# Mutating a nanobody against a bacterial DUF2283 domain-containing protein

Target sequence: MAEIRVEQQRDDVYLVRVDEGDSSTEHRVTVTDEHVTRFGAGAEAERLLEASFRFLLERESKESILGRFELPVIARYFPEYPDEIRRRLSG

Starting nanobody, numbered sequentially along the chain: QVQLQESGGGLVQAGGSLRLSCATSTHSVRSLSTAWFRQAPGKEREFVAVLLANSDITDYANSVKNRFTISRDNAKNTVYLQMNSLKPEDTAVYYCAADRRGIVSRSARRFDNWGQGTQVTVSS

Here is the predicted structure of the unmutated complex.
């Protein structure tokens, strides 16, 4: 069972830690105010990122997720992401 | 559809350096996420480095971190992999790969466009 922790580092950069007991990974994700407006469905950046990583972990192992990227890349690679993440954040 | 051509491979002694090039005439390298993978005999392709489209964001495999640097020269429409402090374990065929959508994964299966590879051999 993965634990996901999100911590703002600087400005628009967030550290996401994914912990699965005996292993963990870290990811630095750029999330701007515009990204939160576009994808967040009224949630704050930290909640958006937690939900986004649960979405990603259904599709990739934590080791396969890049260590650095910008939030909108998820939508470019997985076209269902905008609708799915909105649904998850609104429930 | 994206046409990629690697060059710059060769034989080098341990501790030495090489620079690999990945060029395309079909697309702007600025608009591509470009990665390097490598494959040693009898092994699966493993991720080496990536440079994300329209940004300076990079990511590296732990085994090459601080020794390899990926970069882009837009004027030459080429992505480079600078390999320093080479070890015999770095011996492999190196492949350039690209994706037009953006990329969130290090998995080779997620890249649709590949070059033909260039051999790097590091002698002890």
């Amino acid at each position: 069972m993965a634990e996901i922790r999100v911590e703002q580092q600087r400005d628009d950069v967030y550290l996401v830690r994914v912990d699965e007991g005996d292993s963990s990974t870290e990811h630095r994700v750029t999330v701007t105010d515009e990204h939160v407006t576009r994808f967040g469905a009224g949630a704050e950046a930290e909640r958006l990122l937690e939900a986004s990583f649960r979405f990603l972990l259904e599709r990739e192992s934590k080791e396969s997720i890049l260590g650095r990227f910008e939030l909108p890349v998820i939508a470019r690679y997985f076209p269902e992401y905008p609708d799915e993440i909105r649904r998850r954040l609104s429930g | 559809q994206v046409q990629l051509q690697e060059s710059g491979g060769g034989l080098v002694q341990a501790g030495g350096s090489l620079r690999l090039s990945c060029a395309t005439s079909t697309h702007s390298v600025r608009s591509l996420s470009t990665a390097w993978f490598r494959q040693a005999p009898g092994k699966e392709r493993e991720f080496v480095a990536v440079l994300l489209a329209n940004s300076d964001i990079t990511d590296y495999a732990n085994s090459v971190k601080n020794r390899f640097t990926i970069s882009r020269d837009n004027a030459k429409n080429t992505v480079y992999l600078q390999m320093n402090s080479l070890k015999p374990e770095d011996t492999a065929v190196y492949y350039c790969a690209a994706d037009r959508r953006g990329i969130v994964s290090r998995s080779a299966r997620r890249f649709d466009n590949w070059g033909q590879g260039t051999q790097v051999t590091v002698s002890s």

All structures here are computed, as is every verdict on whether a mutation strengthens binding, weakens it or leaves it alone; nothing was measured.

## T58L+D59L

Predicted affinity is far lower with T58L+D59L than for the starting parent. In the parent's CDR2, T58 only grazes target R68, while D59 hydrogen bonds to the backbone of target G67. Leucine cannot make that bond, a plausible cause, but the mutant has no reliable docked structure and the two mutations cannot be separated.

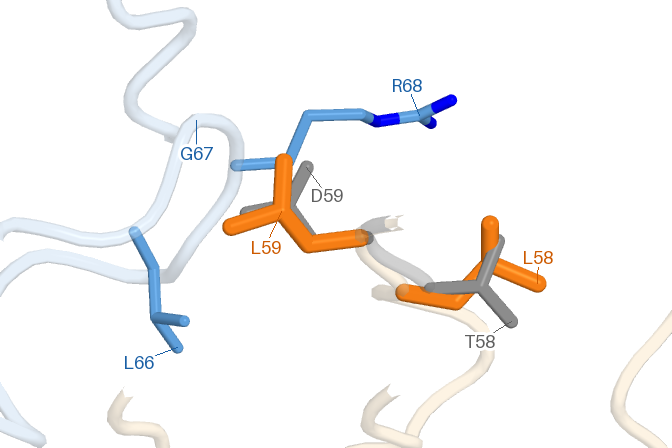
T58L+D59L laid onto the parent's pose near target L66, G67 and R68, with old side chains gray, new ones orange and target residues blue. Dashes in these pictures mark polar contacts in a single prediction; the text goes by what most predictions agree on, which may be fewer bonds.

## R110L

R110L is predicted to destabilize the complex severely. This CDR3 arginine forms a salt bridge with target E60, hydrogen bonds to the backbone of target R59, and lies against target Y77 and F78. Leucine offers neither the charge nor the reach, which probably explains why the mutant cannot be placed with confidence.

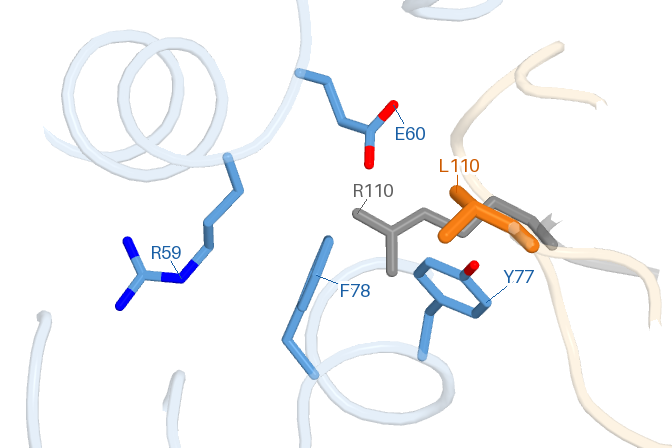
R110L beside target R59, E60, Y77 and F78.

## I103N

The I103N mutant comes out far behind in the prediction. I103, in CDR3, rests against the ring of target Y77, a helix residue. No dependable binding mode emerges with asparagine, suggesting that a polar amide is a poor substitute for that hydrophobic contact.

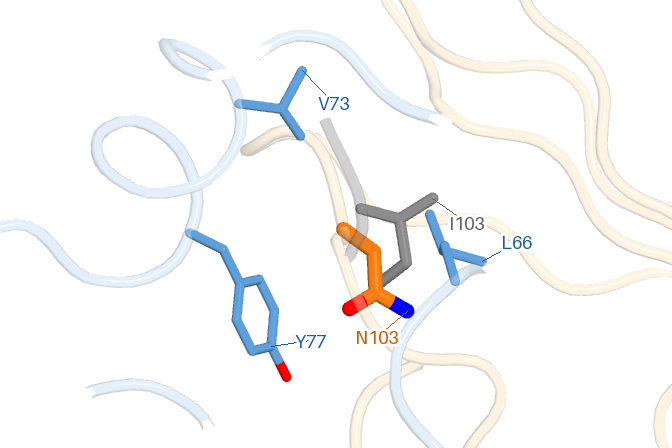
I103N with target L66, V73 and Y77.

## F111W

F111W is predicted to boost binding and becomes the parent. Neither aromatic residue at this CDR3 position makes a steady contact with the target. Elsewhere, binder D59 now packs against target G67, while binder R101 and S105 lose their packing with target Y77 and E60, respectively. These shifts don't explain the gain; the larger ring may support the loop from within.

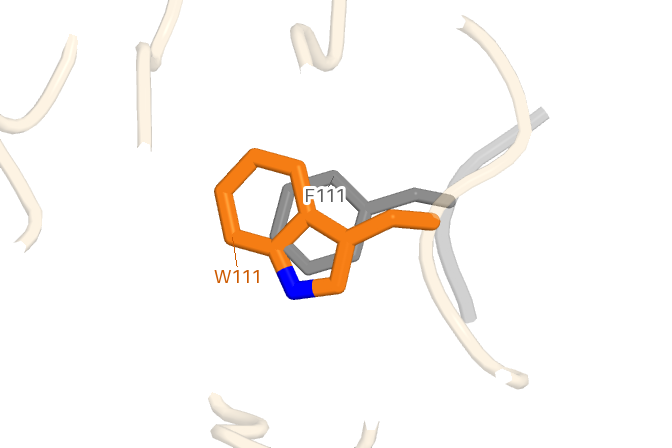
F111W, with no target residue close enough to draw.

## G102L+R106W

G102L+R106W is greatly inferior by the score. In the parent's CDR3, G102 skims target V73, R76 and Y77, and R106 packs against target S64 and shares a backbone hydrogen bond with it. The mutant has no trustworthy pose. Leucine might crowd the target helix or restrict the loop, and tryptophan might fit badly beside S64.

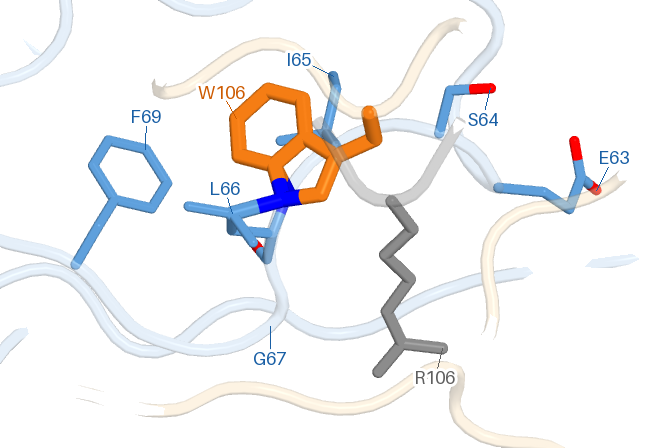
R106W near target E63, S64, I65 and L66.

## R30Y

Predicted affinity is essentially unchanged by R30Y, so the parent stays. Neither arginine nor tyrosine at this CDR1 position touches the target consistently, which fits the indifference to losing a charge.

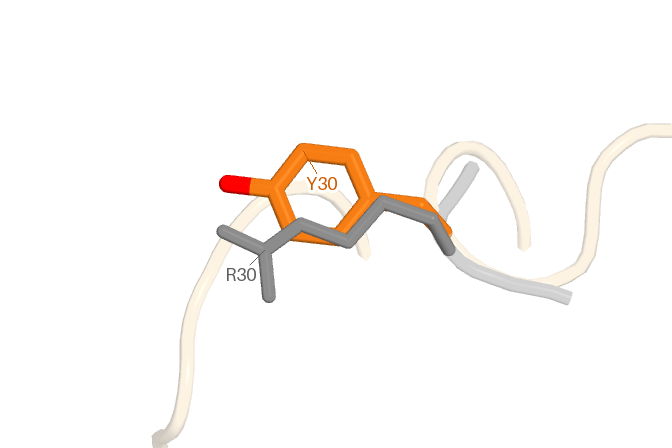
R30Y, too far from the target for any of its residues to be drawn.

## V50Y

V50Y comes out level in the prediction and is not kept. Tyrosine at this CDR2 position meets target L66, just as valine does, while binder L52 shifts from target F69 to E70 and V73. There seems to be room for a ring here, but no net reward.

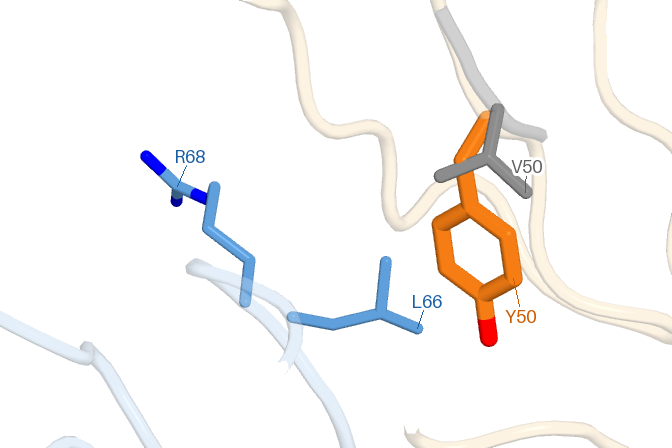
V50Y next to target L66 and R68.

## I57D+R106Q

I57D+R106Q is predicted to diminish binding sharply. The parent's I57, in CDR2, lies on R68 and F69 of a target strand, and R106 sits against target S64. No confident complex is obtained for the mutant. Aspartate removes hydrophobic surface and brings negative charge near target E70, while glutamine removes a positive charge near target E63; either could be costly.

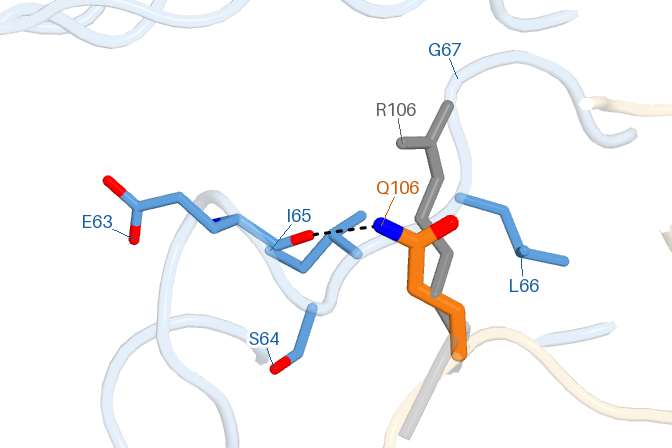
R106Q alongside target E63, S64, I65 and L66.

## I57V+S105Q

With I57V+S105Q, predicted affinity is much lower. The smaller V57 keeps contact with target R68 but trades F69 for E70. In CDR3, S105 hydrogen bonds to target E60, whereas Q105 merely packs against E60 and Y77. Glutamine may be too long to make the same bond, though this pair alone cannot assign the blame.

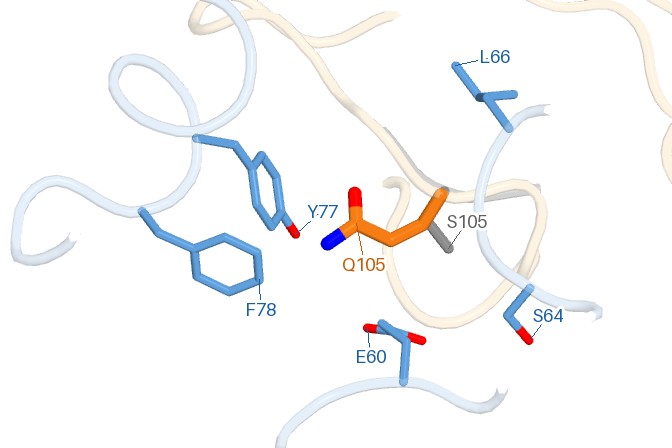
S105Q among target E60, S64, L66, Y77 and F78.

## S28N+I57V

S28N+I57V is inferior by the score. Position 28, in CDR1, has no steady target contact before or after. V57 touches only target R68, and binder R101 returns to target Y77. Giving up the F69 contact with nothing in its place at 57 is the likelier cause. The milder drop also suggests that S105Q added to the previous mutant's loss.

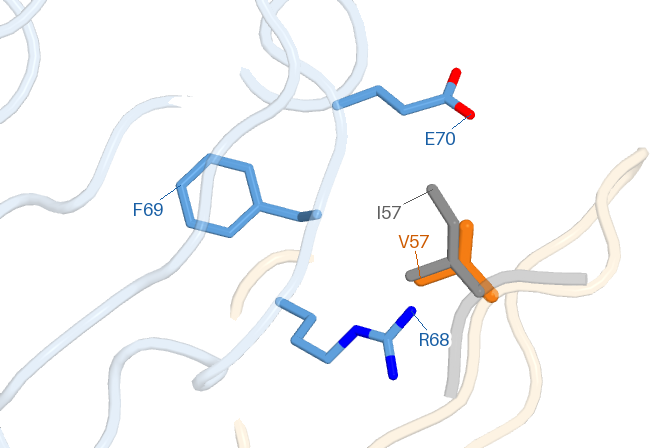
I57V facing target R68, F69 and E70.

## V104H+S107R

The prediction puts V104H+S107R behind the parent. V104, in CDR3, sits among target F69, V73, I74 and Y77, with a backbone hydrogen bond to target L66. Histidine keeps that bond, adds one to target E60, and exchanges I74 for F78. R107 packs against target E60 and S64 but lacks serine's hydrogen bond to S64.

Binder D99 and S105 gain hydrogen bonds, while binder R110 loses its bond to target R59 and binder L52 leaves target F69. A polar ring may suit this hydrophobic patch poorly, but R107 could also be responsible.

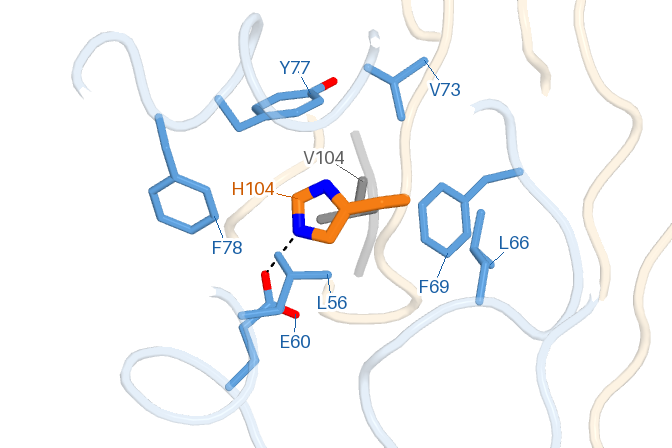
V104H surrounded by target E60, L66, F69, V73, Y77 and F78.

## I103F

I103F is predicted to destabilize the complex. Phenylalanine keeps the contact with target Y77 and adds F78, and binder R101 also reaches Y77. However, binder V104 loses target F69 and I74, and binder S107 loses its hydrogen bond to target S64. The ring apparently displaces its neighbors. Taken with I103N, this suggests that position 103 needs a hydrophobic side chain of moderate size.

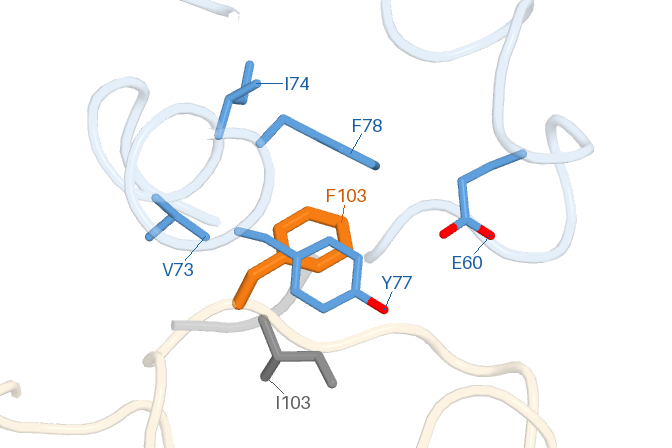
I103F against target V73, I74, Y77 and F78.

## T58M

By the score, T58M is about equal to the parent and is not carried forward. Methionine, like threonine, only brushes target R68. This tolerance points toward D59L as the problem in T58L+D59L, without proving it.

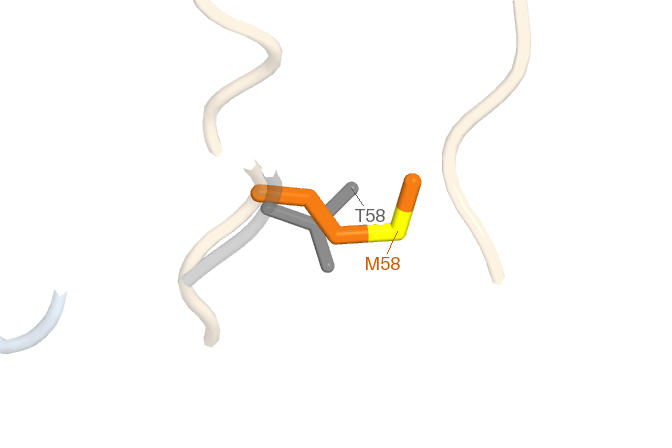
T58M, with no target residue near enough to show.

## I57Y

Predicted affinity is lower for I57Y. Tyrosine keeps target R68 but leaves F69 for G67, hydrogen bonding to its backbone. Binder D59 loses both its bond and its packing with G67, and binder L52 loses target F69. The ring seems to take over D59's partner, and new hydrogen bonds from CDR3 to target Y77 and S64 do not compensate.

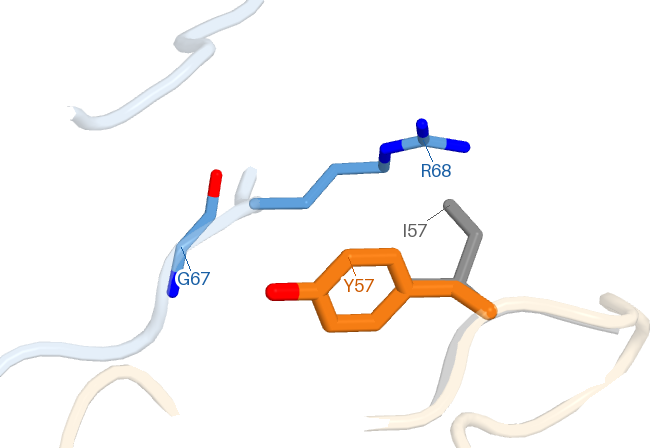
I57Y near target G67 and R68, with the old binder laid onto the new pose.

## N54D+I57T

N54D+I57T comes out ahead in the prediction and becomes the parent, retaining F111W. In CDR2, N54 has no steady target contact, while D54 just reaches target R76, an opposite charge. T57 gives up target F69 but keeps R68 and hydrogen bonds to E70. Binder S55 also bonds to E70, binder L52 packs against target L66, and binder S107 loses its bond to target S64.

Threonine is about the size of valine, so its hydroxyl is an appealing explanation for the different result, although D54 may contribute.

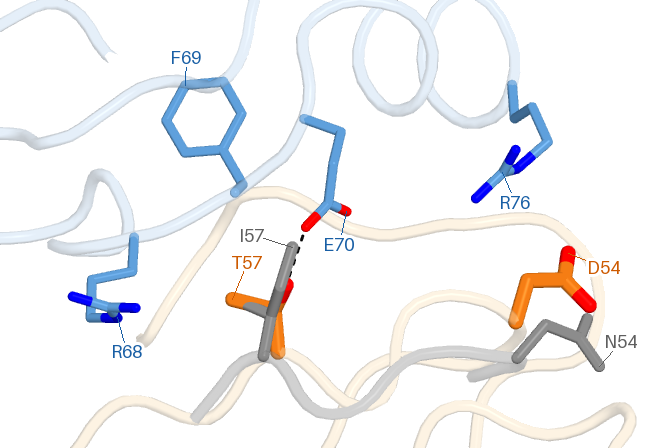
N54D+I57T with target R68, F69, E70 and R76.

## S55D+R106F

S55D+R106F is predicted to diminish binding drastically. Aspartate replaces the binder hydroxyl bonded to target E70 with a charge that should repel it. Phenylalanine replaces an arginine that lies along target S64 and L66. The mutant cannot be docked reliably. That is true of every mutant at 106 so far, but each carries another mutation too.

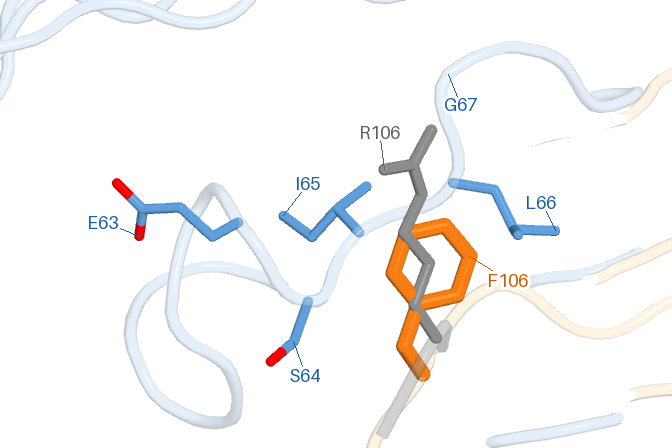
R106F beside target E63, S64, I65 and L66.

## S107A

S107A leaves predicted affinity about where it is, and the parent is retained. Binder S107 has already lost its hydrogen bond and, like alanine, makes only glancing contact with target E60 and S64. Its hydroxyl appears dispensable in this parent.

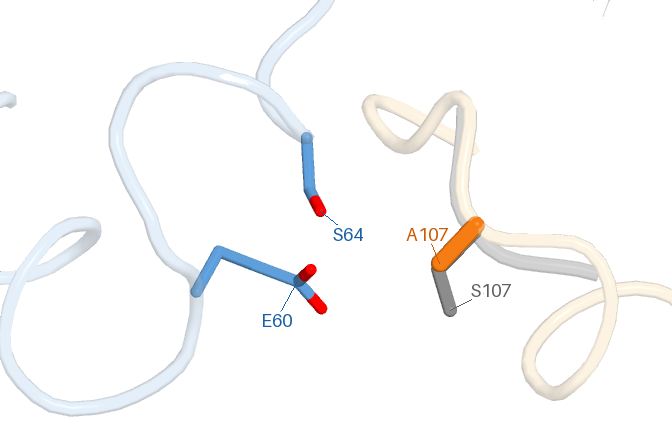
S107A near target E60 and S64.

## D54E+D99I

D54E+D99I is superior by the score and becomes the parent. E54 loses aspartate's faint contact with target R76. In CDR3, D99 has no steady target contact, but I99 packs against target Y77. Binder R101 joins it there, and binder R110 gains packing with target F78. Better hydrophobic coverage of these rings is the likely benefit, though neither mutation is tested alone.

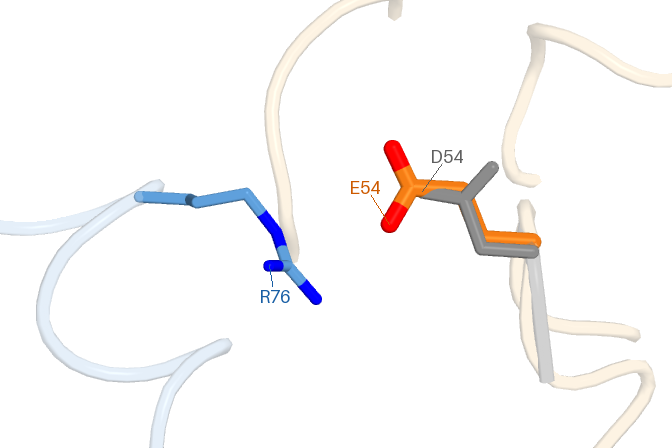
D54E with target R76.

## T58I+R110Y

The prediction leaves T58I+R110Y far behind. I58 grazes target R68 as threonine does. Y110 still touches target Y77 and hydrogen bonds to target E60, but the salt bridge, the bond to the R59 backbone and the F78 contact are gone. Given R110L and the neutral T58M, losing the arginine is the probable cause.

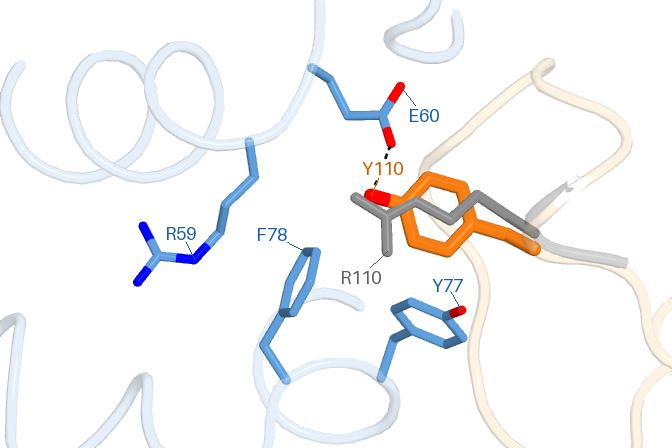
R110Y facing target R59, E60, Y77 and F78.

## The resulting design and what the target wants

The best design carries N54E+I57T+D99I+F111W. Its predicted affinity is far higher than that of the starting nanobody, and its interface is modelled with confidence.

Final sequence: QVQLQESGGGLVQAGGSLRLSCATSTHSVRSLSTAWFRQAPGKEREFVAVLLAESDTTDYANSVKNRFTISRDNAKNTVYLQMNSLKPEDTAVYYCAAIRRGIVSRSARRWDNWGQGTQVTVSS

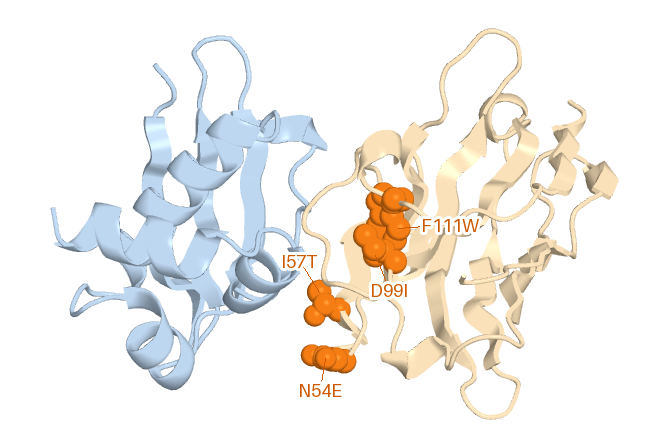
The final complex, target pale blue and binder pale orange, with side chains that differ from the start as orange spheres.

In CDR3, the predictions favor arginine at 110 and a small hydroxyl at 105, both engaging target E60. They favor aliphatic side chains at 99, 103 and 104 to cover target Y77, F69, V73 and I74, and tryptophan at 111, apparently for an indirect reason. The backbones of binder V104 and R106 hydrogen bond to target L66 and S64; keeping G102 and R106 is prudent, though neither was changed alone.

In CDR2, the predictions favor small hydroxyl side chains at 55 and 57 for target E70, and aspartate at 59 for the target G67 backbone. Binder V50 and L52, with framework F47, provide hydrophobic cover for target L66. Positions 30, 50, 58 and 107 tolerate the single mutations tried, without gain.

The predictions argue against replacing R110, making 103 polar or aromatic, and putting tyrosine at 57. Less certainly, they discourage aspartate at 55 or 57, histidine at 104 and a longer side chain at 105. A new contact is of little use here when it displaces those its neighbors already make.